The target is the YcgL domain-containing protein CVV10_02780 from Gammaproteobacteria, possibly a single domain of it.

Target sequence: MDDKRLLCTVYRSPKREGMYLYVRKDADLGELPEGLRKVFGAPALAMNLLLHAGRPLARVPVETVMTAIREQGFYLQMPPAESEPPLPLARNPDDA

Starting nanobody, numbered sequentially along the chain: QVQLVETGGGLVQAGGSLRLSCVASGGTSSIYSVGWFRQAPGKERDFVAGIILALDVTYYQDSVKGRFTISRDNAKNTVYLQMNSLKPEDTAVYYCKAGVYIDRRRGLEADVWGRGTLVTVSS

A model of the two together, with the target as the first chain:
């Protein structure tokens, strides 16, 4: 695989709004971890993207996504609402 | 900022066990996932096991399924990798990686890596 470019398919989760799965365009989705497949649900095609250093992503460095796909076969983008604690003001402020 | 430190590496005979620890500090409430990776000399870094904390989903590379278990202790800000039935091919530097929100409302994310801990499995 060319280290400079990676053709990727992005899937949307029907079960978890805002959750996206990035894989190589030719990936066999049956090879993804079983627990991930159960949580993600039937993948809905969102788009195909050609990833490279000249295409910045809105939420994460493009290199992070490319590395994850090469190393573990996928990158999972978590929805912002599901990752946020329900009571953030009651938590330790050292996160500021 | 989030910092990760791996411990628990060492020399062990084939068939033995080790437990690795990944201790997180600094802004740990922003961590949404933790993964273990390994890199053998002269090879690319490979995924080993991961946990998606908010979803309580664990997942493993096929070669370690049934032998390795990822778990967590939130009170200690620690993720563990229990490695059983170790083989010489498991010899590598093991790294933990945290997926971290930089800005939770915008969903901005980054990866943070530890320095690694060496595991050597002798035959």
């Amino acid at each position: 695989m060319d280290d400079k470019r990676l053709l990727c398919t992005v899937y949307r989760s029907p079960k978890r709004e805002g959750m996206y799965l990035y894989v190589r365009k030719d990936a066999d989705l049956g090879e993804l971890p079983e627990g991930l497949r159960k949580v993600f649900g039937a993948p809905a095609l969102a788009m195909n993207l050609l990833l490279h250093a000249g295409r910045p992503l809105a939420r994460v460095p493009v290199e992070t996504v490319m590395t994850a796909i090469r190393e573990q076969g996928f990158y999972l983008q978590m929805p912002p609402a599901e990752s946020e604690p329900p009571l953030p003001l009651a938590r330790n402020p050292d996160d500021a | 900022q989030v910092q990760l430190v791996e411990t628990g590496g060492g020399l062990v005979q084939a068939g033995g066990s080790l437990r690795l620890s990944c201790v997180a500090s600094g802004g740990t409430s922003s961590i949404y996932s933790v993964g273990w990776f390994r890199q053998a000399p002269g090879k690319e870094r490979d995924f080993v096991a991961g946990i998606i904390l908010a979803l309580d989903v664990t997942y493993y590379q096929d070669s370690v399924k049934g032998r390795f278990t990822i778990s967590r202790d939130n009170a200690k800000n620690t993720v563990y990798l229990q490695m059983n039935s170790l083989k010489p091919e498991d010899t590598a530097v093991y790294y933990c990686k945290a997926g971290v929100y930089i800005d939770r409302r915008r969903g901005l994310e980054a990866d943070v890596w530890g320095r690694g801990t060496l595991v050597t499995v002798s035959s």

Nothing here is measured in a lab: the structures are predicted, and each effect is judged from the computed interface.

## Mutant 1: L55V + G107S

With L55V in CDR2 and G107S in CDR3, computed binding goes down. The first swap shortens a hydrophobic side chain, and the second puts a hydroxyl on a flexible glycine position. Neither the starting nanobody nor this mutant settles into a reliable pose, so contacts cannot explain the drop. The starting design remains the parent sequence.

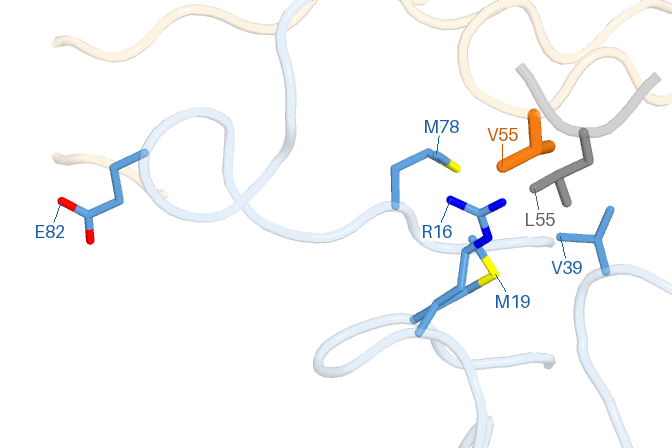
Binder swap L55V near target Arg16, Met19, Val39 and Met78, with the old side chain gray, the new one orange and target residues blue. In every panel, a dashed line is a polar contact in that particular model; the text goes by what most predictions agree on, which may be fewer bonds.

## Mutant 2: E109D

E109D in CDR3 sends computed binding down. Aspartate keeps the negative charge and holds it closer to the backbone. The placement on the target is uncertain with either acid, leaving the cause unclear, and the swap is dropped.

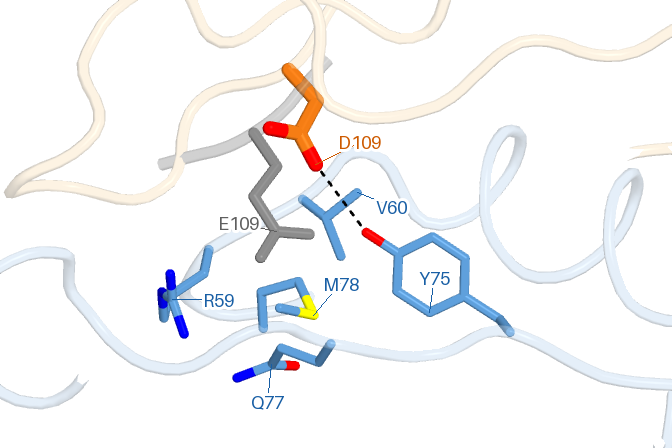
Binder swap E109D with target Arg59, Val60, Tyr75, Gln77 and Met78.

## Mutant 3: R106T + G107D

Computed binding goes down with R106T + G107D. Together these CDR3 swaps remove a positive charge, add a negative one and restrict the backbone. No dependable pose emerges to show which change matters, so the parent sequence stands.

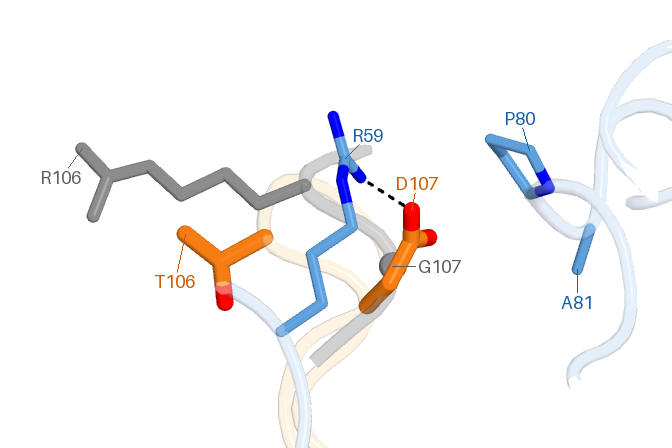
Binder swaps R106T + G107D with target Arg59, Pro80 and Ala81.

## Mutant 4: S29E + G107W

For S29E + G107W, computed binding goes down. CDR1 gains an acid, and CDR3 gains a large aromatic ring where it had no side chain. The binding geometry is still unresolved and gives no explanation. Neither swap is kept.

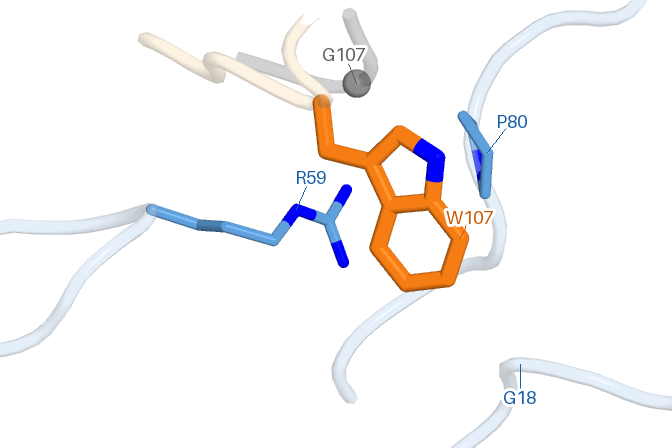
Binder swap G107W with target Gly18, Arg59 and Pro80.

## Mutant 5: G107S + E109M

With G107S + E109M in CDR3, computed binding goes up. Where the parent sequence had no definite pose, the nanobody now has one. Its Ser107 hydrogen-bonds to the backbone of target Met78 and rests against Pro80. Its Met109 forms a backbone-to-backbone hydrogen bond with target Arg59 and lies across the target's Tyr75, Gln77 and Met78.

A flexible, uncharged methionine plausibly suits this strand and the adjoining loop better than an acid, which is costly to bury. The backbone bond itself needs no particular side chain. Since the swaps arrive together, neither gets sole credit, and both enter the parent sequence.

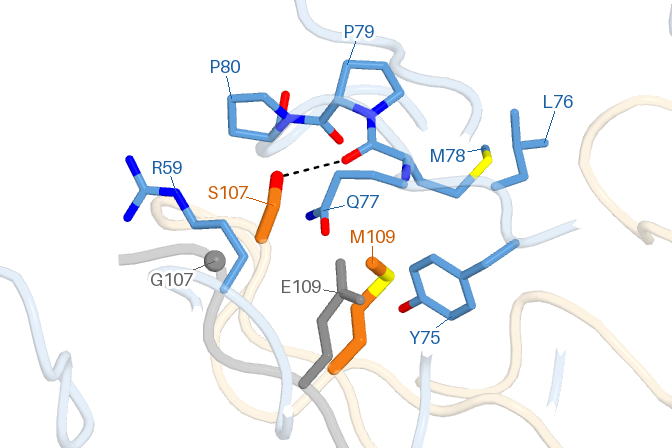
Binder swaps G107S + E109M with target Arg59 and the stretch from Tyr75 to Pro80.

## Mutant 6: L55V

L55V on its own takes computed binding down. In the parent sequence, CDR2's Leu55 touches target Met19 and Val39, a hydrophobic pair from a loop and a helix. With valine, the pose becomes uncertain. The shorter side chain may fail to span that patch in this arrangement, and Leu55 is retained.

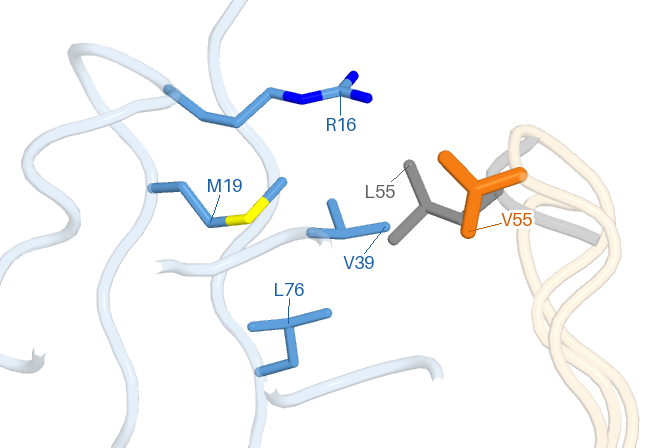
Binder swap L55V, laid onto the parent sequence's pose, with target Arg16, Met19, Val39 and Leu76.

## Mutant 7: Y59T + L108Y

Under Y59T + L108Y, computed binding goes down sharply. The binder's Tyr59, in CDR2, had been lying against target Pro33, Gln72 and Phe74, while Leu108 in CDR3 leaned on target Arg59. The mutant has no reliable pose. Threonine cannot cover the same area as an aromatic ring, and tyrosine may be too bulky at 108, but the two effects cannot be separated. Both swaps are discarded.

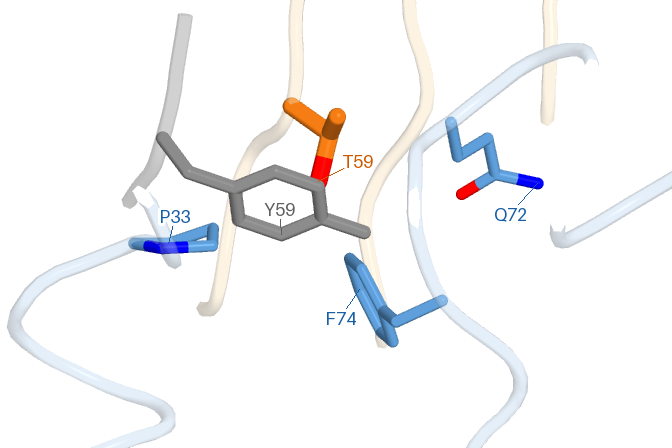
Binder swap Y59T with target Pro33, Gln72 and Phe74.

## Mutant 8: Y32W + D103Y

Computed binding goes down when Y32W and D103Y are combined. CDR1's Tyr32 had been in contact with target Met78, whereas CDR3's Asp103 had no lasting partner on the target. With the two new rings, the placement is no longer trustworthy. Tryptophan may fit poorly beside Met78, or the swap at 103 may alter the loop. The parent sequence is unchanged.

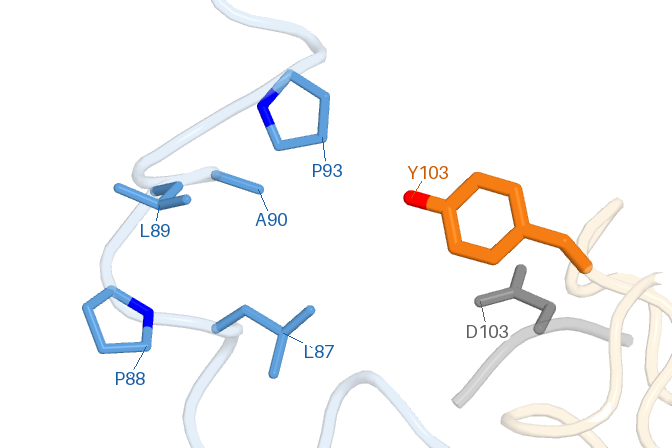
Binder swap D103Y with target Leu87, Pro88, Leu89, Ala90 and Pro93.

## Mutant 9: Y32V + S107I

The pair Y32V + S107I moves computed binding down. Valine removes the binder ring that met target Met78. Isoleucine removes the hydroxyl from position 107, where serine had bonded to the Met78 backbone and touched target Pro80. Either loss could account for the poorly defined pose that results, and neither swap goes forward.

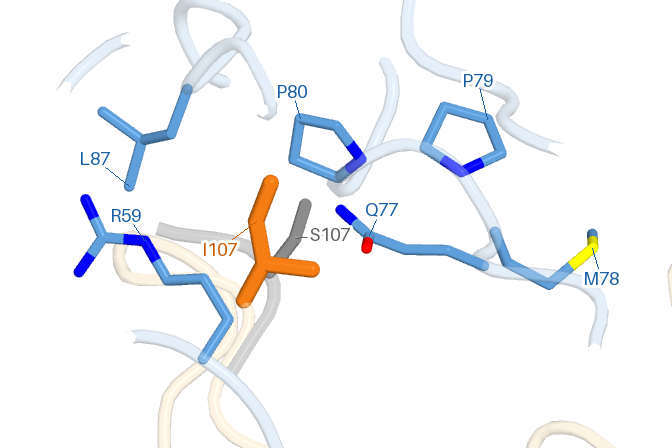
Binder swap S107I with target Arg59, Gln77, Met78, Pro79, Pro80 and Leu87.

## Mutant 10: L55V + A110I

Computed binding goes up with L55V + A110I. The pose shifts, and binder position 55 trades target Met19 for Met78 while keeping Val39. CDR3 position 110 has no consistent target contact as either alanine or isoleucine.

Elsewhere, binder Tyr32 gains contact with target Tyr75 and a hydrogen bond to the Leu76 backbone, and binder Ile52 meets target Phe74. The framework's Arg45 loses its salt bridge to target Glu71. Binder Tyr101 gives up both its contact with target Met78 and its bond to the Pro79 backbone.

L55V alone lowered computed binding in this same parent sequence, so Ile110 makes the difference, at least alongside Val55. It may act by reshaping CDR3 so that the nanobody sits differently on the target strand. Both swaps are carried forward.

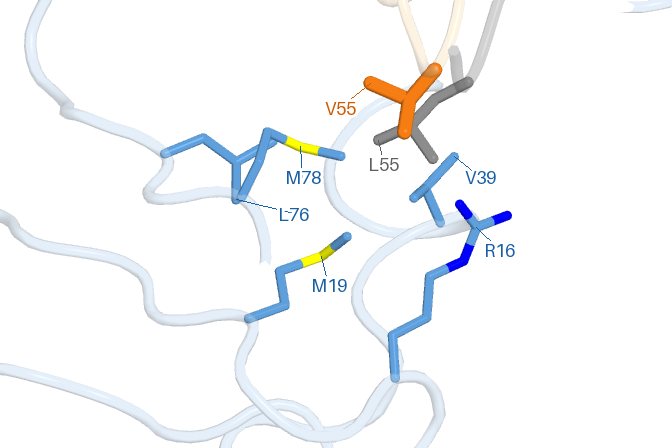
Binder swap L55V with target Arg16, Met19, Val39, Leu76 and Met78.

## Mutant 11: R104Y + S107P

R104Y + S107P drives computed binding far down. In the parent sequence, binder Arg104 rests on target Ala81, and Ser107 now only grazes target Arg59, Val60 and Pro61. The mutant loses its defined pose. Such light contacts hardly explain so large a drop, though proline could force CDR3 into an unsuitable shape, and the lost charge may also matter. The swaps are set aside.

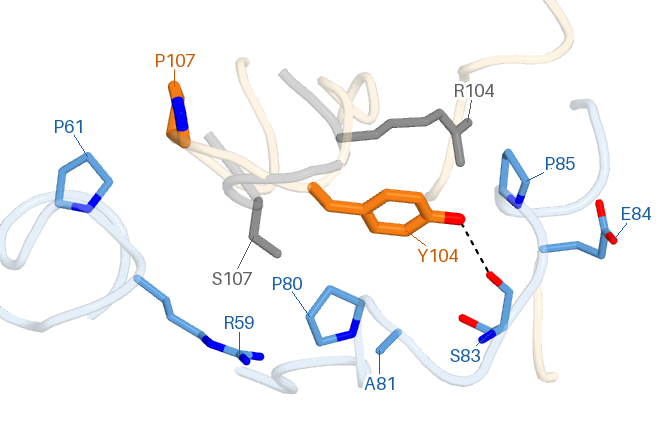
Binder swaps R104Y + S107P with target Arg59, Pro61, Pro80, Ala81 and Glu84.

## Mutant 12: Y59L + R104L

With Y59L + R104L, computed binding goes down steeply. Binder Tyr59 had covered target Pro33, Gln72 and Phe74 and hydrogen-bonded to Gln72. Leucine offers neither a flat ring nor a hydroxyl, and no convincing pose remains.

Both mutants that replace Tyr59 fare much worse, which suggests that this patch prefers tyrosine. However, the same is true of both that replace Arg104, the binder residue touching target Ala81, and neither position is changed alone. The parent sequence keeps both residues.

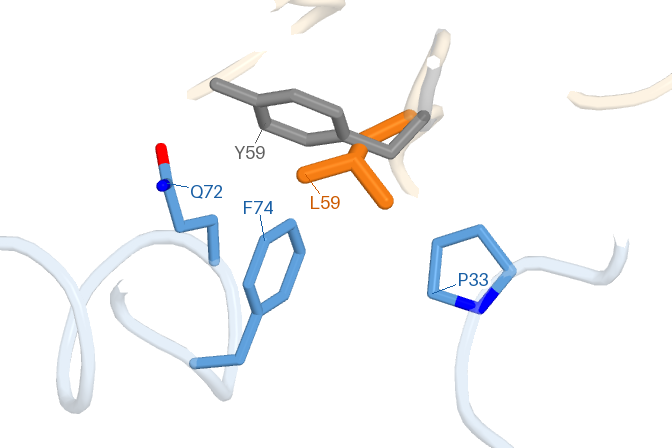
Binder swap Y59L, laid onto the parent sequence's pose, with target Pro33, Gln72 and Phe74.

## Mutant 13: Y32H

Y32H in CDR1 brings computed binding down. Tyrosine had touched target Tyr75 and Met78 while hydrogen-bonding to the Leu76 backbone. In a shifted pose, histidine keeps only the Met78 contact. Its smaller ring probably lacks the reach to do both jobs, so Tyr32 stays.

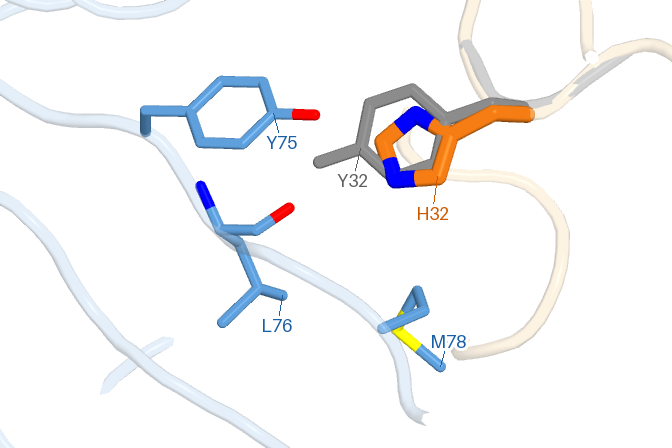
Binder swap Y32H with target Tyr75, Leu76 and Met78.

## Mutant 14: Y32K

Computed binding also goes down with Y32K. Lysine preserves the hydrogen bond to the target's Leu76 backbone and forms one with Tyr75, but it does not reproduce the ring's packing against Tyr75 and Met78. As the pose moves, binder Phe37 loses target Glu71 and binder Met109 loses target Tyr75.

Taken with histidine, this suggests that position 32 needs both a broad packing surface and a far-reaching polar group. Tyrosine supplies both and is kept.

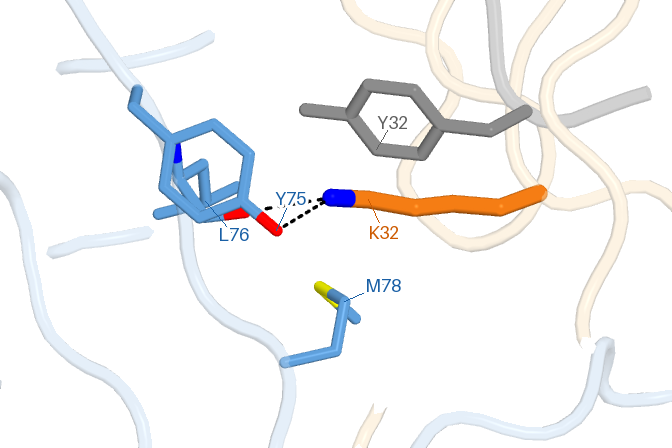
Binder swap Y32K with target Tyr75, Leu76 and Met78.

## Mutant 15: R105G

After R105G in CDR3, computed binding goes down by a wide margin. The arginine only brushed target Glu82, and glycine makes similarly faint contact with target Arg59, Pro80 and Ala81. The pose shifts, bringing binder Arg106 onto target Ala81 and taking binder Tyr32 off target Tyr75.

The direct contacts at 105 are too slight to explain the drop. Glycine may loosen the loop, or the positive charge may be useful near the target's acidic residues. Arg105 remains in the parent sequence.

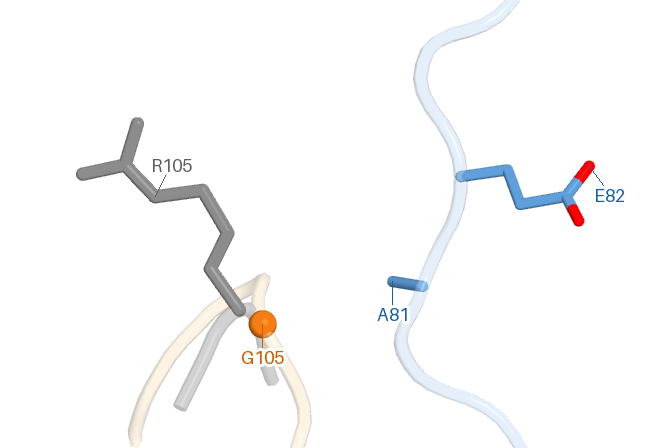
Binder swap R105G with target Ala81 and Glu82.

## Mutant 16: G99L

With G99L at the base of CDR3, computed binding goes up strongly. Neither glycine nor leucine holds a contact with the target, but the pose shifts and binder Ser107 gains a hydrogen bond to target Gln77. The effect therefore appears indirect: leucine may restrain the backbone or fill space within the nanobody, supporting a better-fitting loop. The swap is kept.

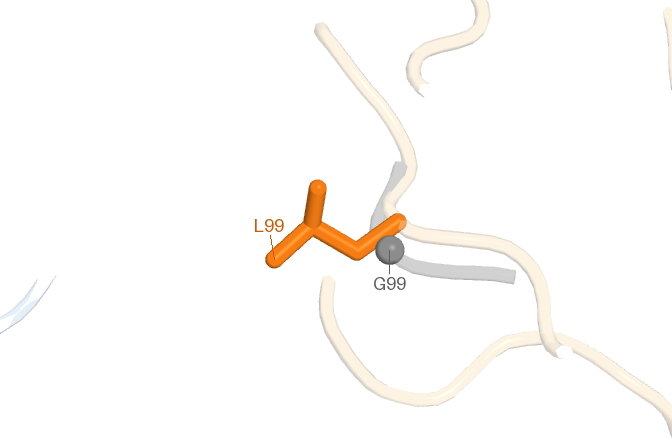
Binder swap G99L, with no target residue close enough to be drawn.

## What the predictions favor

Mutant 16 is the best design overall, carrying L55V + G99L + G107S + E109M + A110I. Its predicted binding is far better than that of the start, and its interface is modelled with confidence.

Final sequence: QVQLVETGGGLVQAGGSLRLSCVASGGTSSIYSVGWFRQAPGKERDFVAGIILAVDVTYYQDSVKGRFTISRDNAKNTVYLQMNSLKPEDTAVYYCKALVYIDRRRSLMIDVWGRGTLVTVSS

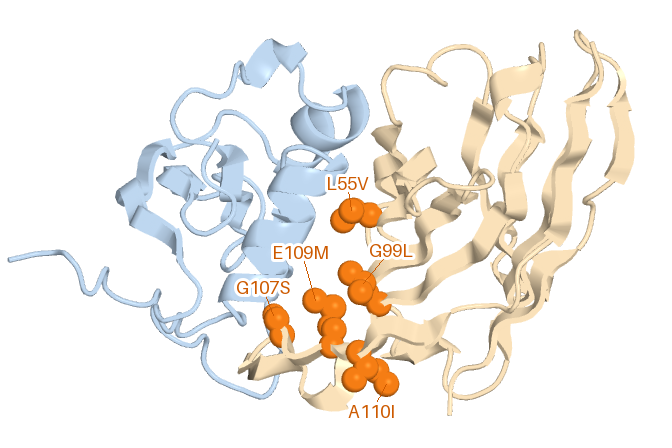
The whole final complex, with the target pale blue, the binder pale orange and side chains that differ from the start as orange spheres.

The predictions favor a largely hydrophobic and aromatic surface over the target's Glu71 to Met78 stretch. The best-supported choice is tyrosine at binder position 32, against target Tyr75 and Met78 and bonded to the Leu76 backbone. Tyrosine also appears preferred at binder position 59, over target Gln72 and Phe74.

Aliphatic CDR2 residues extend this surface: Ile52 meets target Phe74 and Leu76, Val55 meets Val39 and Met78, and Val57 meets Leu36. From the framework, Phe37 rests on target Glu71, and Phe47 on Glu71 and Gln72. Of these, only position 55 is varied, and valine is favored there only in company with Ile110.

In CDR3, the models favor a small polar residue at 107, where serine bonds to target Gln77 and the Arg59 backbone and touches Val60. They pair it with hydrophobic neighbors, Leu108 on target Pro61 and Met109 on target Tyr75. Arg105, which ends up against target Leu87, is worth keeping, as probably is Arg104. Hydrophobic side chains at 99 and 110 appear to help without steadily touching the target, so loop support deserves as much attention as direct contact.

The predictions argue against histidine or lysine at 32 and glycine at 105. On the weaker evidence of paired swaps, they also discourage removing the ring at binder position 59, placing a bulky residue or proline at 107, and keeping an acid at 109.